Reshaping a minibinder against a DUF5629 protein

A tryptophan on a beta strand is the landmark of this site on the target, a DUF5629 domain-containing protein from Gammaproteobacteria. A 71-residue minibinder meets the site with two helices. Every structure here, and every verdict on binding, is computed rather than measured.

Target sequence: MSSETPLLIDELETADMLIIDDLHAWQFALNEALLDDADAAAEANQPFASEDILLTIDLVDGRTRRQWQFSYNQIMEAQRQPDGESWLLEGPHRLRCLSAIGGEDEDE

Starting binder: SYYLKKLLALMHQAFIMTYIQIIDMLEKMKKETNSKEIKKTIEEIMNKLDKIRKSFTEFIWDRYEEIARNQ

This is the structural model for those sequences.
């Protein structure tokens, strides 16, 4: 409930690869201008909400290109699943973030 | 390791970008030809490429997961 609750947006900022609905994305992008706006609001102790698209995910399913887009509000409302690895988004969609950072090797 | 996981992600992205470019070229060629036999051959090529793409994606992700989970 408090600031101790993990947030999907924090995982997205360090993610290298995404899985959505058990399909492997080959590219995703975060709207950096929107993140800057949210940071500015936080520095001013102001709440921030937006229906602008924060996350765009690209994949192929066979020869079909698929793209999903999620607004800032949708990302902030994502529910962490009991497995501790995935998130439930509106749609519904199940999203999993994978990161190269945080292993035993380089980044103690 | 950190660097190996990053390399796998970049290899997958580069491969899929190339796959998309080749599919786009083949779709254009198929649209421009009047030959039913050539259209059929193009479809067969695209199907083979999709099988290769699927196998490559599975290979990359299996290796990524293996490193992350220490199987």
């Amino acid at each position: 409930m408090s600031s101790e609750t993990p947030l999907l947006i924090d995982e997205l900022e360090t993610a290298d690869m995404l899985i959505i609905d058990d399909l492997h994305a080959w590219q995703f992008a975060l709207n950096e201008a929107l993140l800057d706006d949210a940071d500015a609001a936080a520095e001013a102790n102001q709440p921030f909400a937006s229906e602008d698209i924060l996350l765009t995910i690209d994949l192929v399913d066979g020869r079909t290109r698929r793209q999903w887009q999620f607004s800032y509000n949708q990302i902030m409302e994502a529910q962490r699943q009991p497995d501790g690895e995935s998130w439930l988004l509106e749609g519904p969609h199940r999203l999993r973030c994978l990161s190269a950072i945080g292993g035993e090797d380089e980044d103690e | 390791s950190y660097y190996l996981k990053k390399l796998l992600a970049l290899m997958h992205q580069a491969f899929i970008m190339t796959y998309i470019q080749i599919i786009d070229m083949l779709e254009k060629m198929k649209k421009e030809t009047n030959s039913k036999e050539i259209k059929k051959t193009i479809e067969e090529i695209m199907n083979k490429l999709d099988k290769i793409r699927k196998s490559f994606t599975e290979f990359i992700w299996d290796r990524y997961e293996e490193i992350a989970r220490n199987q």

The binder's helix 1 runs from target Ala100 and Asp16, across that tryptophan, Trp26, to Val60 and Arg65. Helix 2 returns past the target's Gly62–Arg63 loop toward its Met17, Ile19 and Leu98.

1. Gln13Pro yields a binder predicted to grip the target about as firmly as the starting design. Both side chains rest against target Trp26 from helix 1. Proline usually strains a helix, but no net penalty shows here. Gln13 stays.

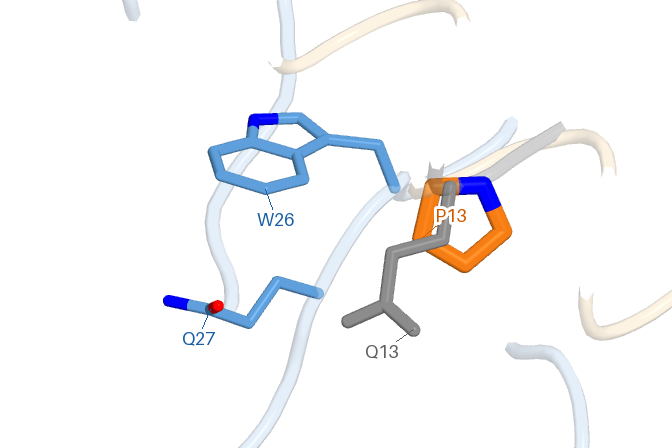
Gln13Pro beside target Trp26 and Gln27, with the old side chain gray, the new one orange and target residues blue. These views use one predicted model apiece and draw its polar contacts as dashes; the text counts only contacts that most of the models share.

2. For Glu65Tyr, predicted binding is essentially flat. On helix 2, a salt bridge to target Arg96 becomes a hydrogen bond, while binder Lys5 and Tyr19 gain hydrogen bonds to the target backbone. These changes may offset one another, and the swap is not kept.

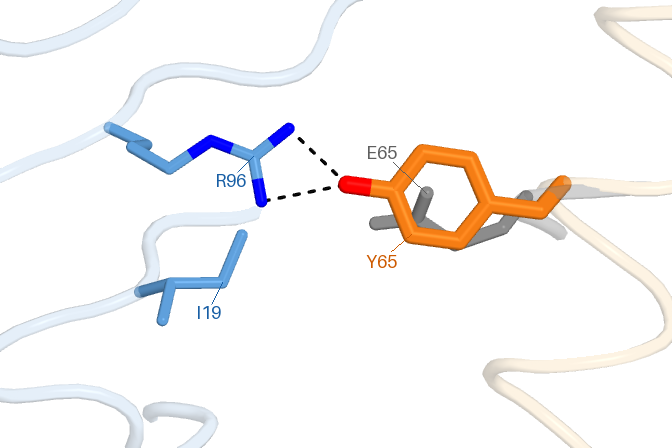
Glu65Tyr with target Ile19 and Arg96.

3. The binder is altered by Ile16Leu, and its modelled grip loosens. Isoleucine on helix 1 touches both target Trp26 and Val60, whereas leucine reaches only Trp26. Nearby contacts also shift, with binder Arg53 leaving Val60 and binder Tyr19 meeting it. Isoleucine's branching probably fits this surface better, and it stays.

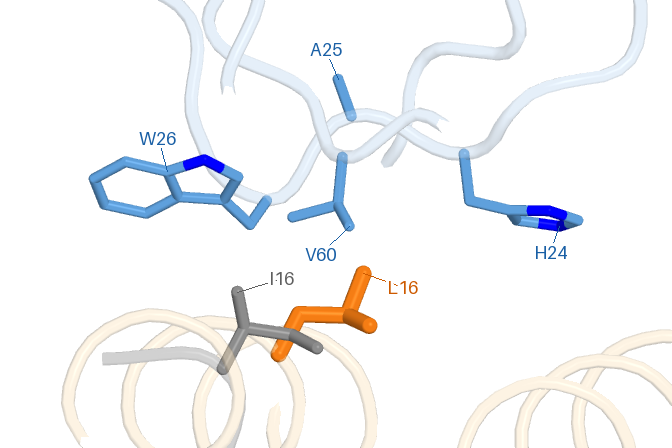
Ile16Leu with target His24, Ala25, Trp26 and Val60.

4. The binder with Ile16Tyr is expected to bind far less avidly than the best design so far, still the starting one. This mutant cannot be placed reliably on the target, so its contacts are unknown. A bulky ring plausibly overfills the space beside target Trp26 and Val60. The swap is dropped.

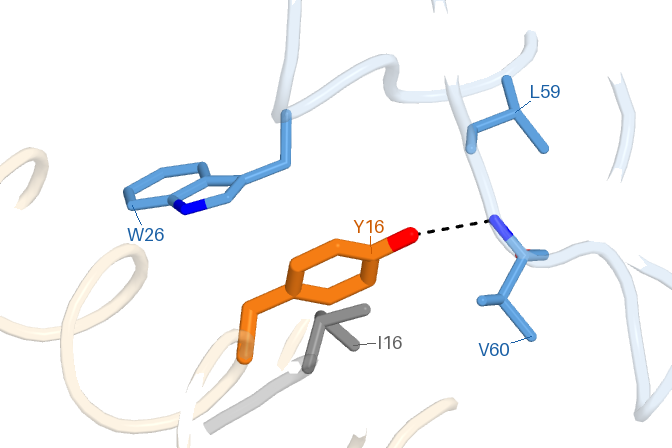
Ile16Tyr with target Trp26, Leu59 and Val60.

5. Here Arg53Asn lowers predicted binding. Arginine reaches from helix 2 to lie against target Val60, a reminder that long charged side chains also supply nonpolar surface. Asparagine may be too short to do so, though the mutant's placement is too uncertain to tell. Arg53 remains.

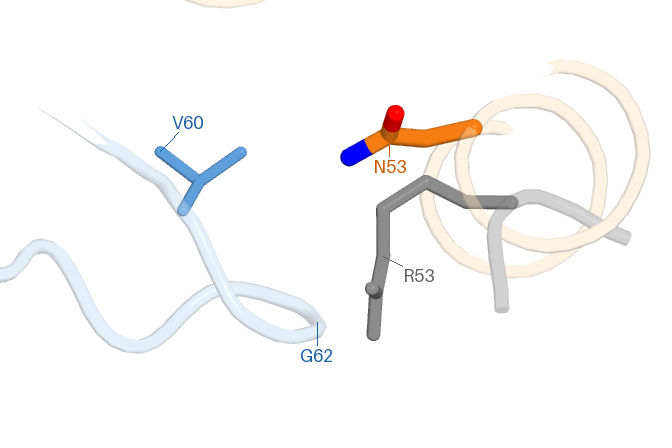
Arg53Asn with target Val60 and Gly62.

6. The binder bearing Tyr19Gln is predicted to underperform the best design so far. The helix 1 tyrosine only grazes target Gly62 and Arg63, and glutamine makes no lasting contact. Other binder residues gain polar contacts with that loop, but binder Ile16 loses target Val60. The ring may support its neighbours' packing, and it is retained.

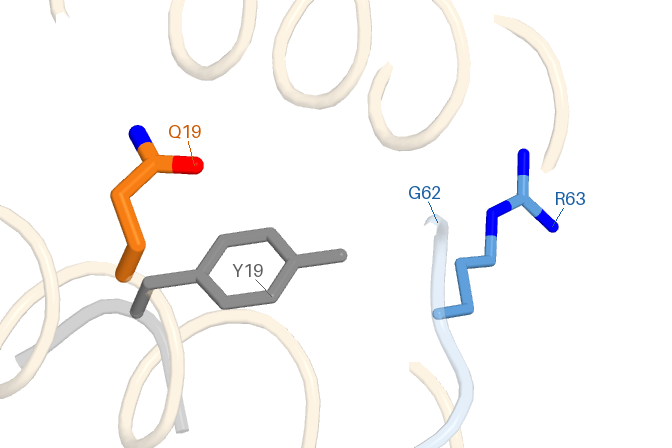
Tyr19Gln with target Gly62 and Arg63.

7. Gln13Lys yields a binder predicted to grip more firmly than the best design so far. Lysine keeps the contact with target Trp26 and extends to Gln27, forming a hydrogen bond. Its longer reach may explain the gain. Binder Tyr19 also bonds to the backbone of target Gly62, but did so in earlier mutants that brought no improvement. Lys13 is carried forward.

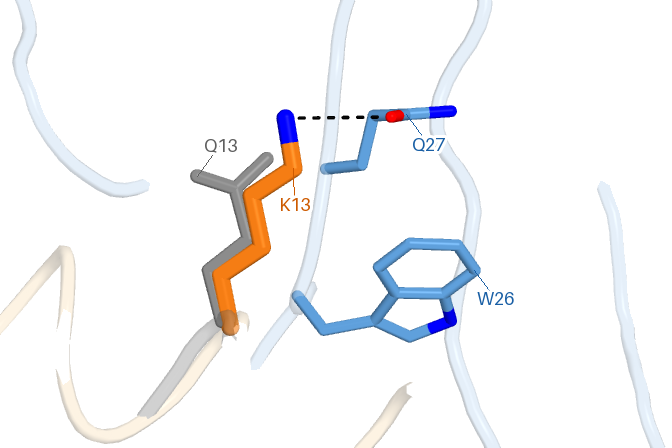
Gln13Lys with target Trp26 and Gln27.

8. The computed call for Tyr64Phe is that binding is about level. In the best design so far, this helix 2 tyrosine leans on target Leu98 and hydrogen-bonds to Asp16 and the Ala100 backbone. Phenylalanine gives up those bonds but lies against target Met17, Leu98, Ser99 and Ala100, apparently an even trade. The swap is not adopted.

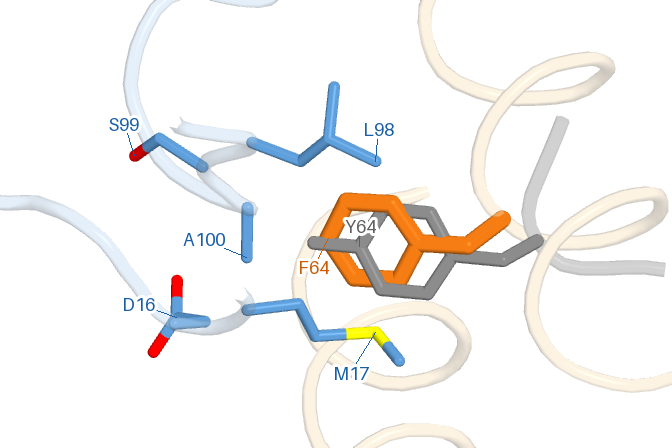
Tyr64Phe with target Asp16, Met17, Leu98, Ser99 and Ala100.

9. Altering the binder by Tyr64Trp tightens its predicted grip. Tryptophan covers target Leu98, Ser99 and Ala100 without tyrosine's hydrogen bonds, and binder Glu65 loses its salt bridge to target Arg96. Since phenylalanine merely breaks even, the larger ring surface is the likely advantage. Trp64 joins Lys13.

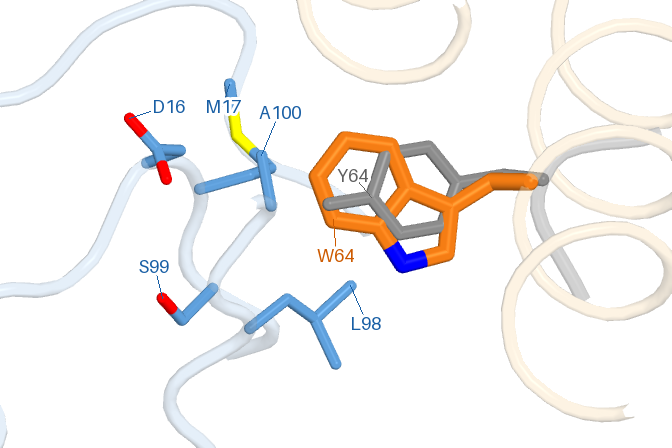
Tyr64Trp with target Asp16, Met17, Leu98, Ser99 and Ala100.

10. With Asp24Arg, the binder is expected to bind much less avidly than the best design so far. Aspartate on helix 1 forms a salt bridge with target Arg65, while arginine finds no stable partner. Reversing the charge removes an attraction and probably adds repulsion. Asp24 stays.

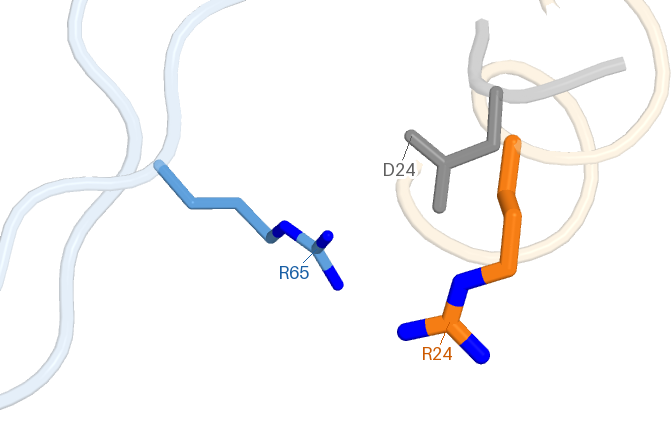
Asp24Arg with target Arg65.

11. Here Trp61Phe raises computed binding. The smaller ring on helix 2 keeps target Met17, His24 and Leu98 and adds Ile19. Binder Ala9 and Trp64 now reach target Met17 too, and binder Glu65 regains target Arg96. Phenylalanine seems to let both helices settle more snugly on this largely hydrophobic patch. It is carried forward with Lys13 and Trp64.

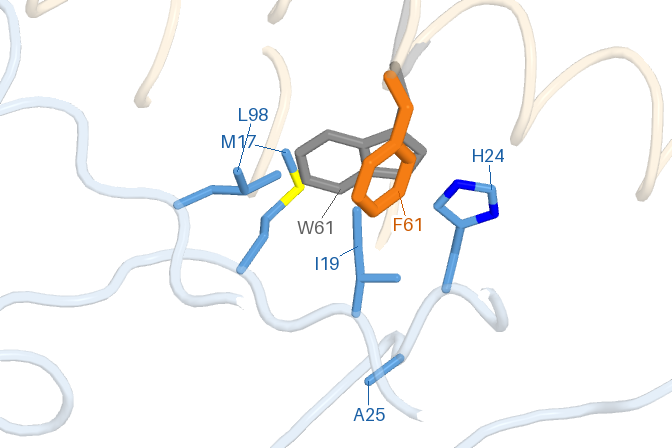
Trp61Phe with target Met17, Ile19, His24, Ala25 and Leu98.

12. The Met46Leu mutant performs much like the best design so far in the predictions. Either side chain meets target Arg63 from helix 2. That arginine gains a salt bridge with binder Glu27, but loses binder Ile23 and sits near the positive binder Lys30. The hydrogen bond from binder Lys13 to target Gln27 also goes. Gains and losses may cancel, and Met46 remains.

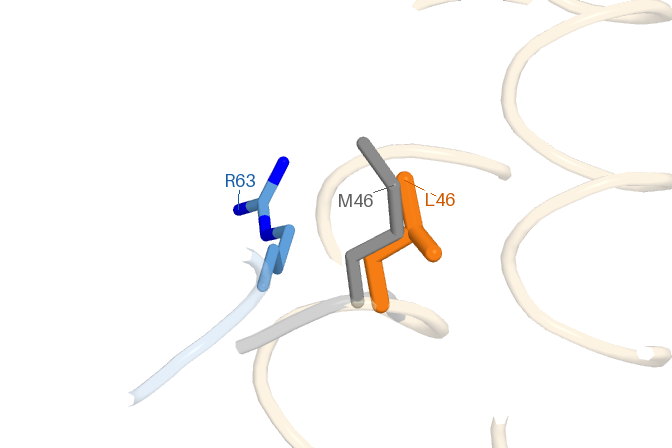
Met46Leu with target Arg63.

13. Lys5Leu gives a binder modelled to hold on about as firmly as the best design so far. Near the start of helix 1, leucine touches target Ala100 as lysine does, suggesting that the positive charge is dispensable. The swap is set aside.

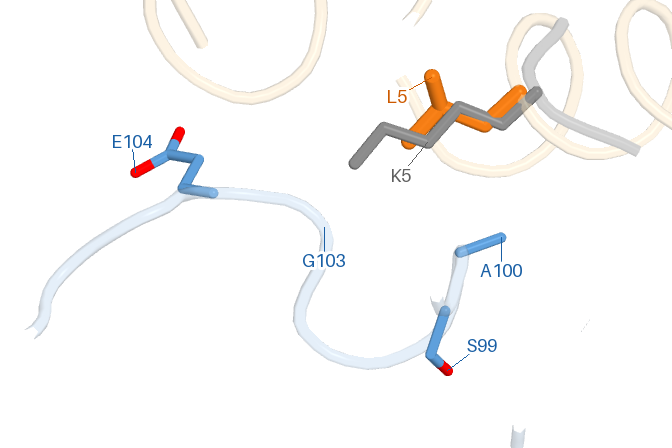
Lys5Leu with target Ser99, Ala100, Gly103 and Glu104.

14. For Met17Trp in the binder, predicted binding is roughly flat. This helix 1 position lies against target Trp26 before and after, and the larger ring finds no new partner. Binder Lys13 loses its hydrogen bond to target Gln27. Methionine stays.

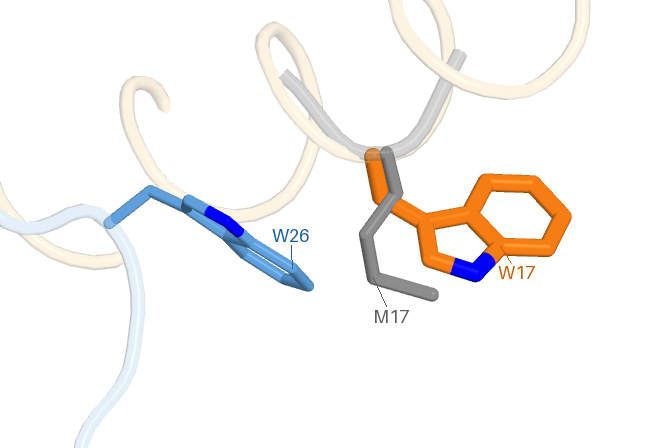
Binder Met17Trp with target Trp26.

15. Changing the binder by Lys5Glu loosens its predicted grip. The contact with target Ala100 persists, so contacts alone do not explain the drop. Because neutral leucine is tolerated, the negative charge may be at fault, perhaps repelled by nearby target Glu104. Lys5 is retained.

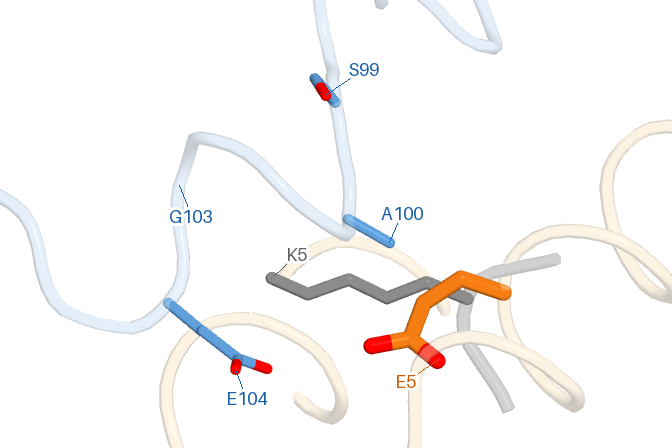
Lys5Glu with target Ser99, Ala100, Gly103 and Glu104.

16. The binder with Met17Tyr is expected to bind about as avidly as the best design so far. Like tryptophan, tyrosine preserves the contact with target Trp26 while binder Lys13 loses its bond to target Gln27. That repeated loss at no clear cost suggests the bond is not the whole of lysine's benefit. The swap is not kept.

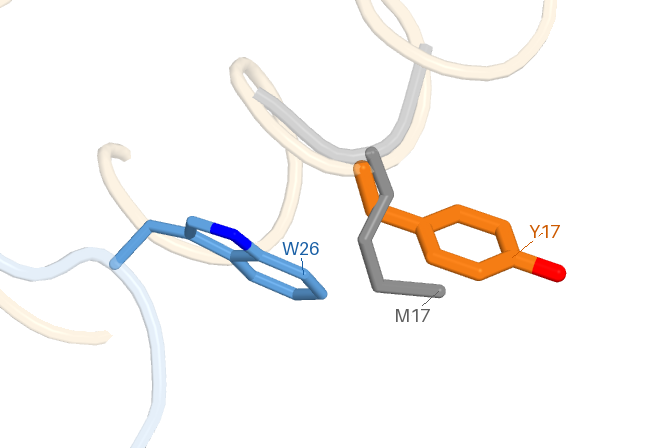
Binder Met17Tyr with target Trp26.

17. Here Lys6Val sharply lowers predicted binding. Lysine on helix 1 lies along target Asp16 and Ala100 and forms a salt bridge with the aspartate. Short, uncharged valine only brushes Ala100, so the loss of both charge pairing and packing is the likely cause. Lys6 stays.

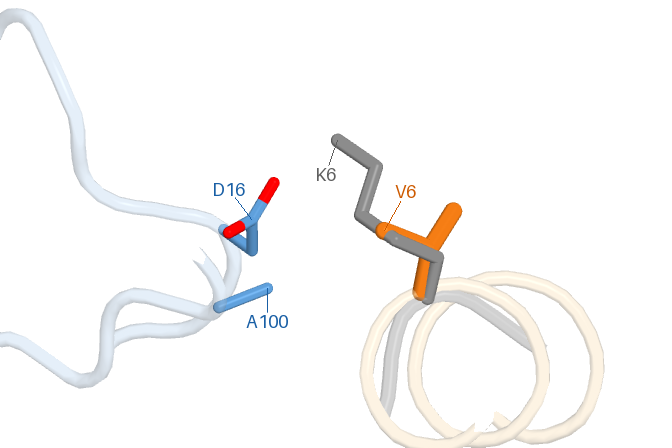
Lys6Val with target Asp16 and Ala100.

The best design overall is Gln13Lys + Trp61Phe + Tyr64Trp. It is predicted to bind far better than the starting design, and its interface is modelled with confidence.

Final binder: SYYLKKLLALMHKAFIMTYIQIIDMLEKMKKETNSKEIKKTIEEIMNKLDKIRKSFTEFIFDRWEEIARNQ

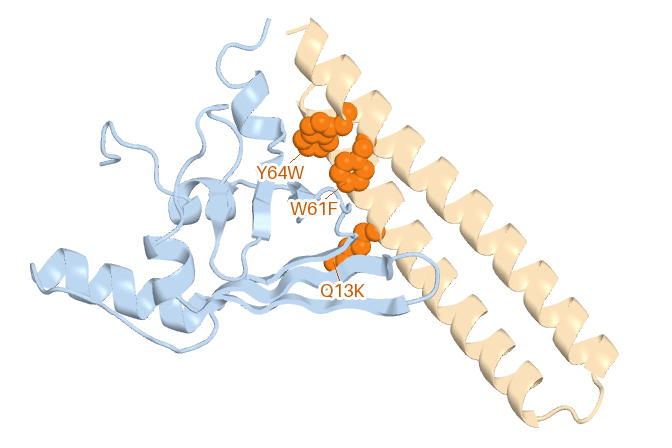
The final complex, with the target pale blue, the binder pale orange and the side chains that differ from the start as orange spheres.

For this target, the predictions favor closely fitted packing together with complementary charges. On helix 1, they favor lysine at position 6 facing target Asp16, aspartate at 24 facing target Arg65, and isoleucine at 16 against target Trp26 and Val60. Long side chains suit binder positions 13 and 53, with lysine reaching target Gln27 and arginine reaching target Val60, and tyrosine is preferred to glutamine at 19. On helix 2, ring size matters around target Met17 and Leu98: the smaller phenylalanine at binder position 61, and the larger tryptophan at 64.

Binder positions 17, 46 and 65 tolerate the swaps tried, without gain. The predictions argue against giving up the binder's charge pairing at 6 or 24, placing an acid at 5, reshaping or enlarging Ile16, and substituting smaller polar side chains at 19 or 53.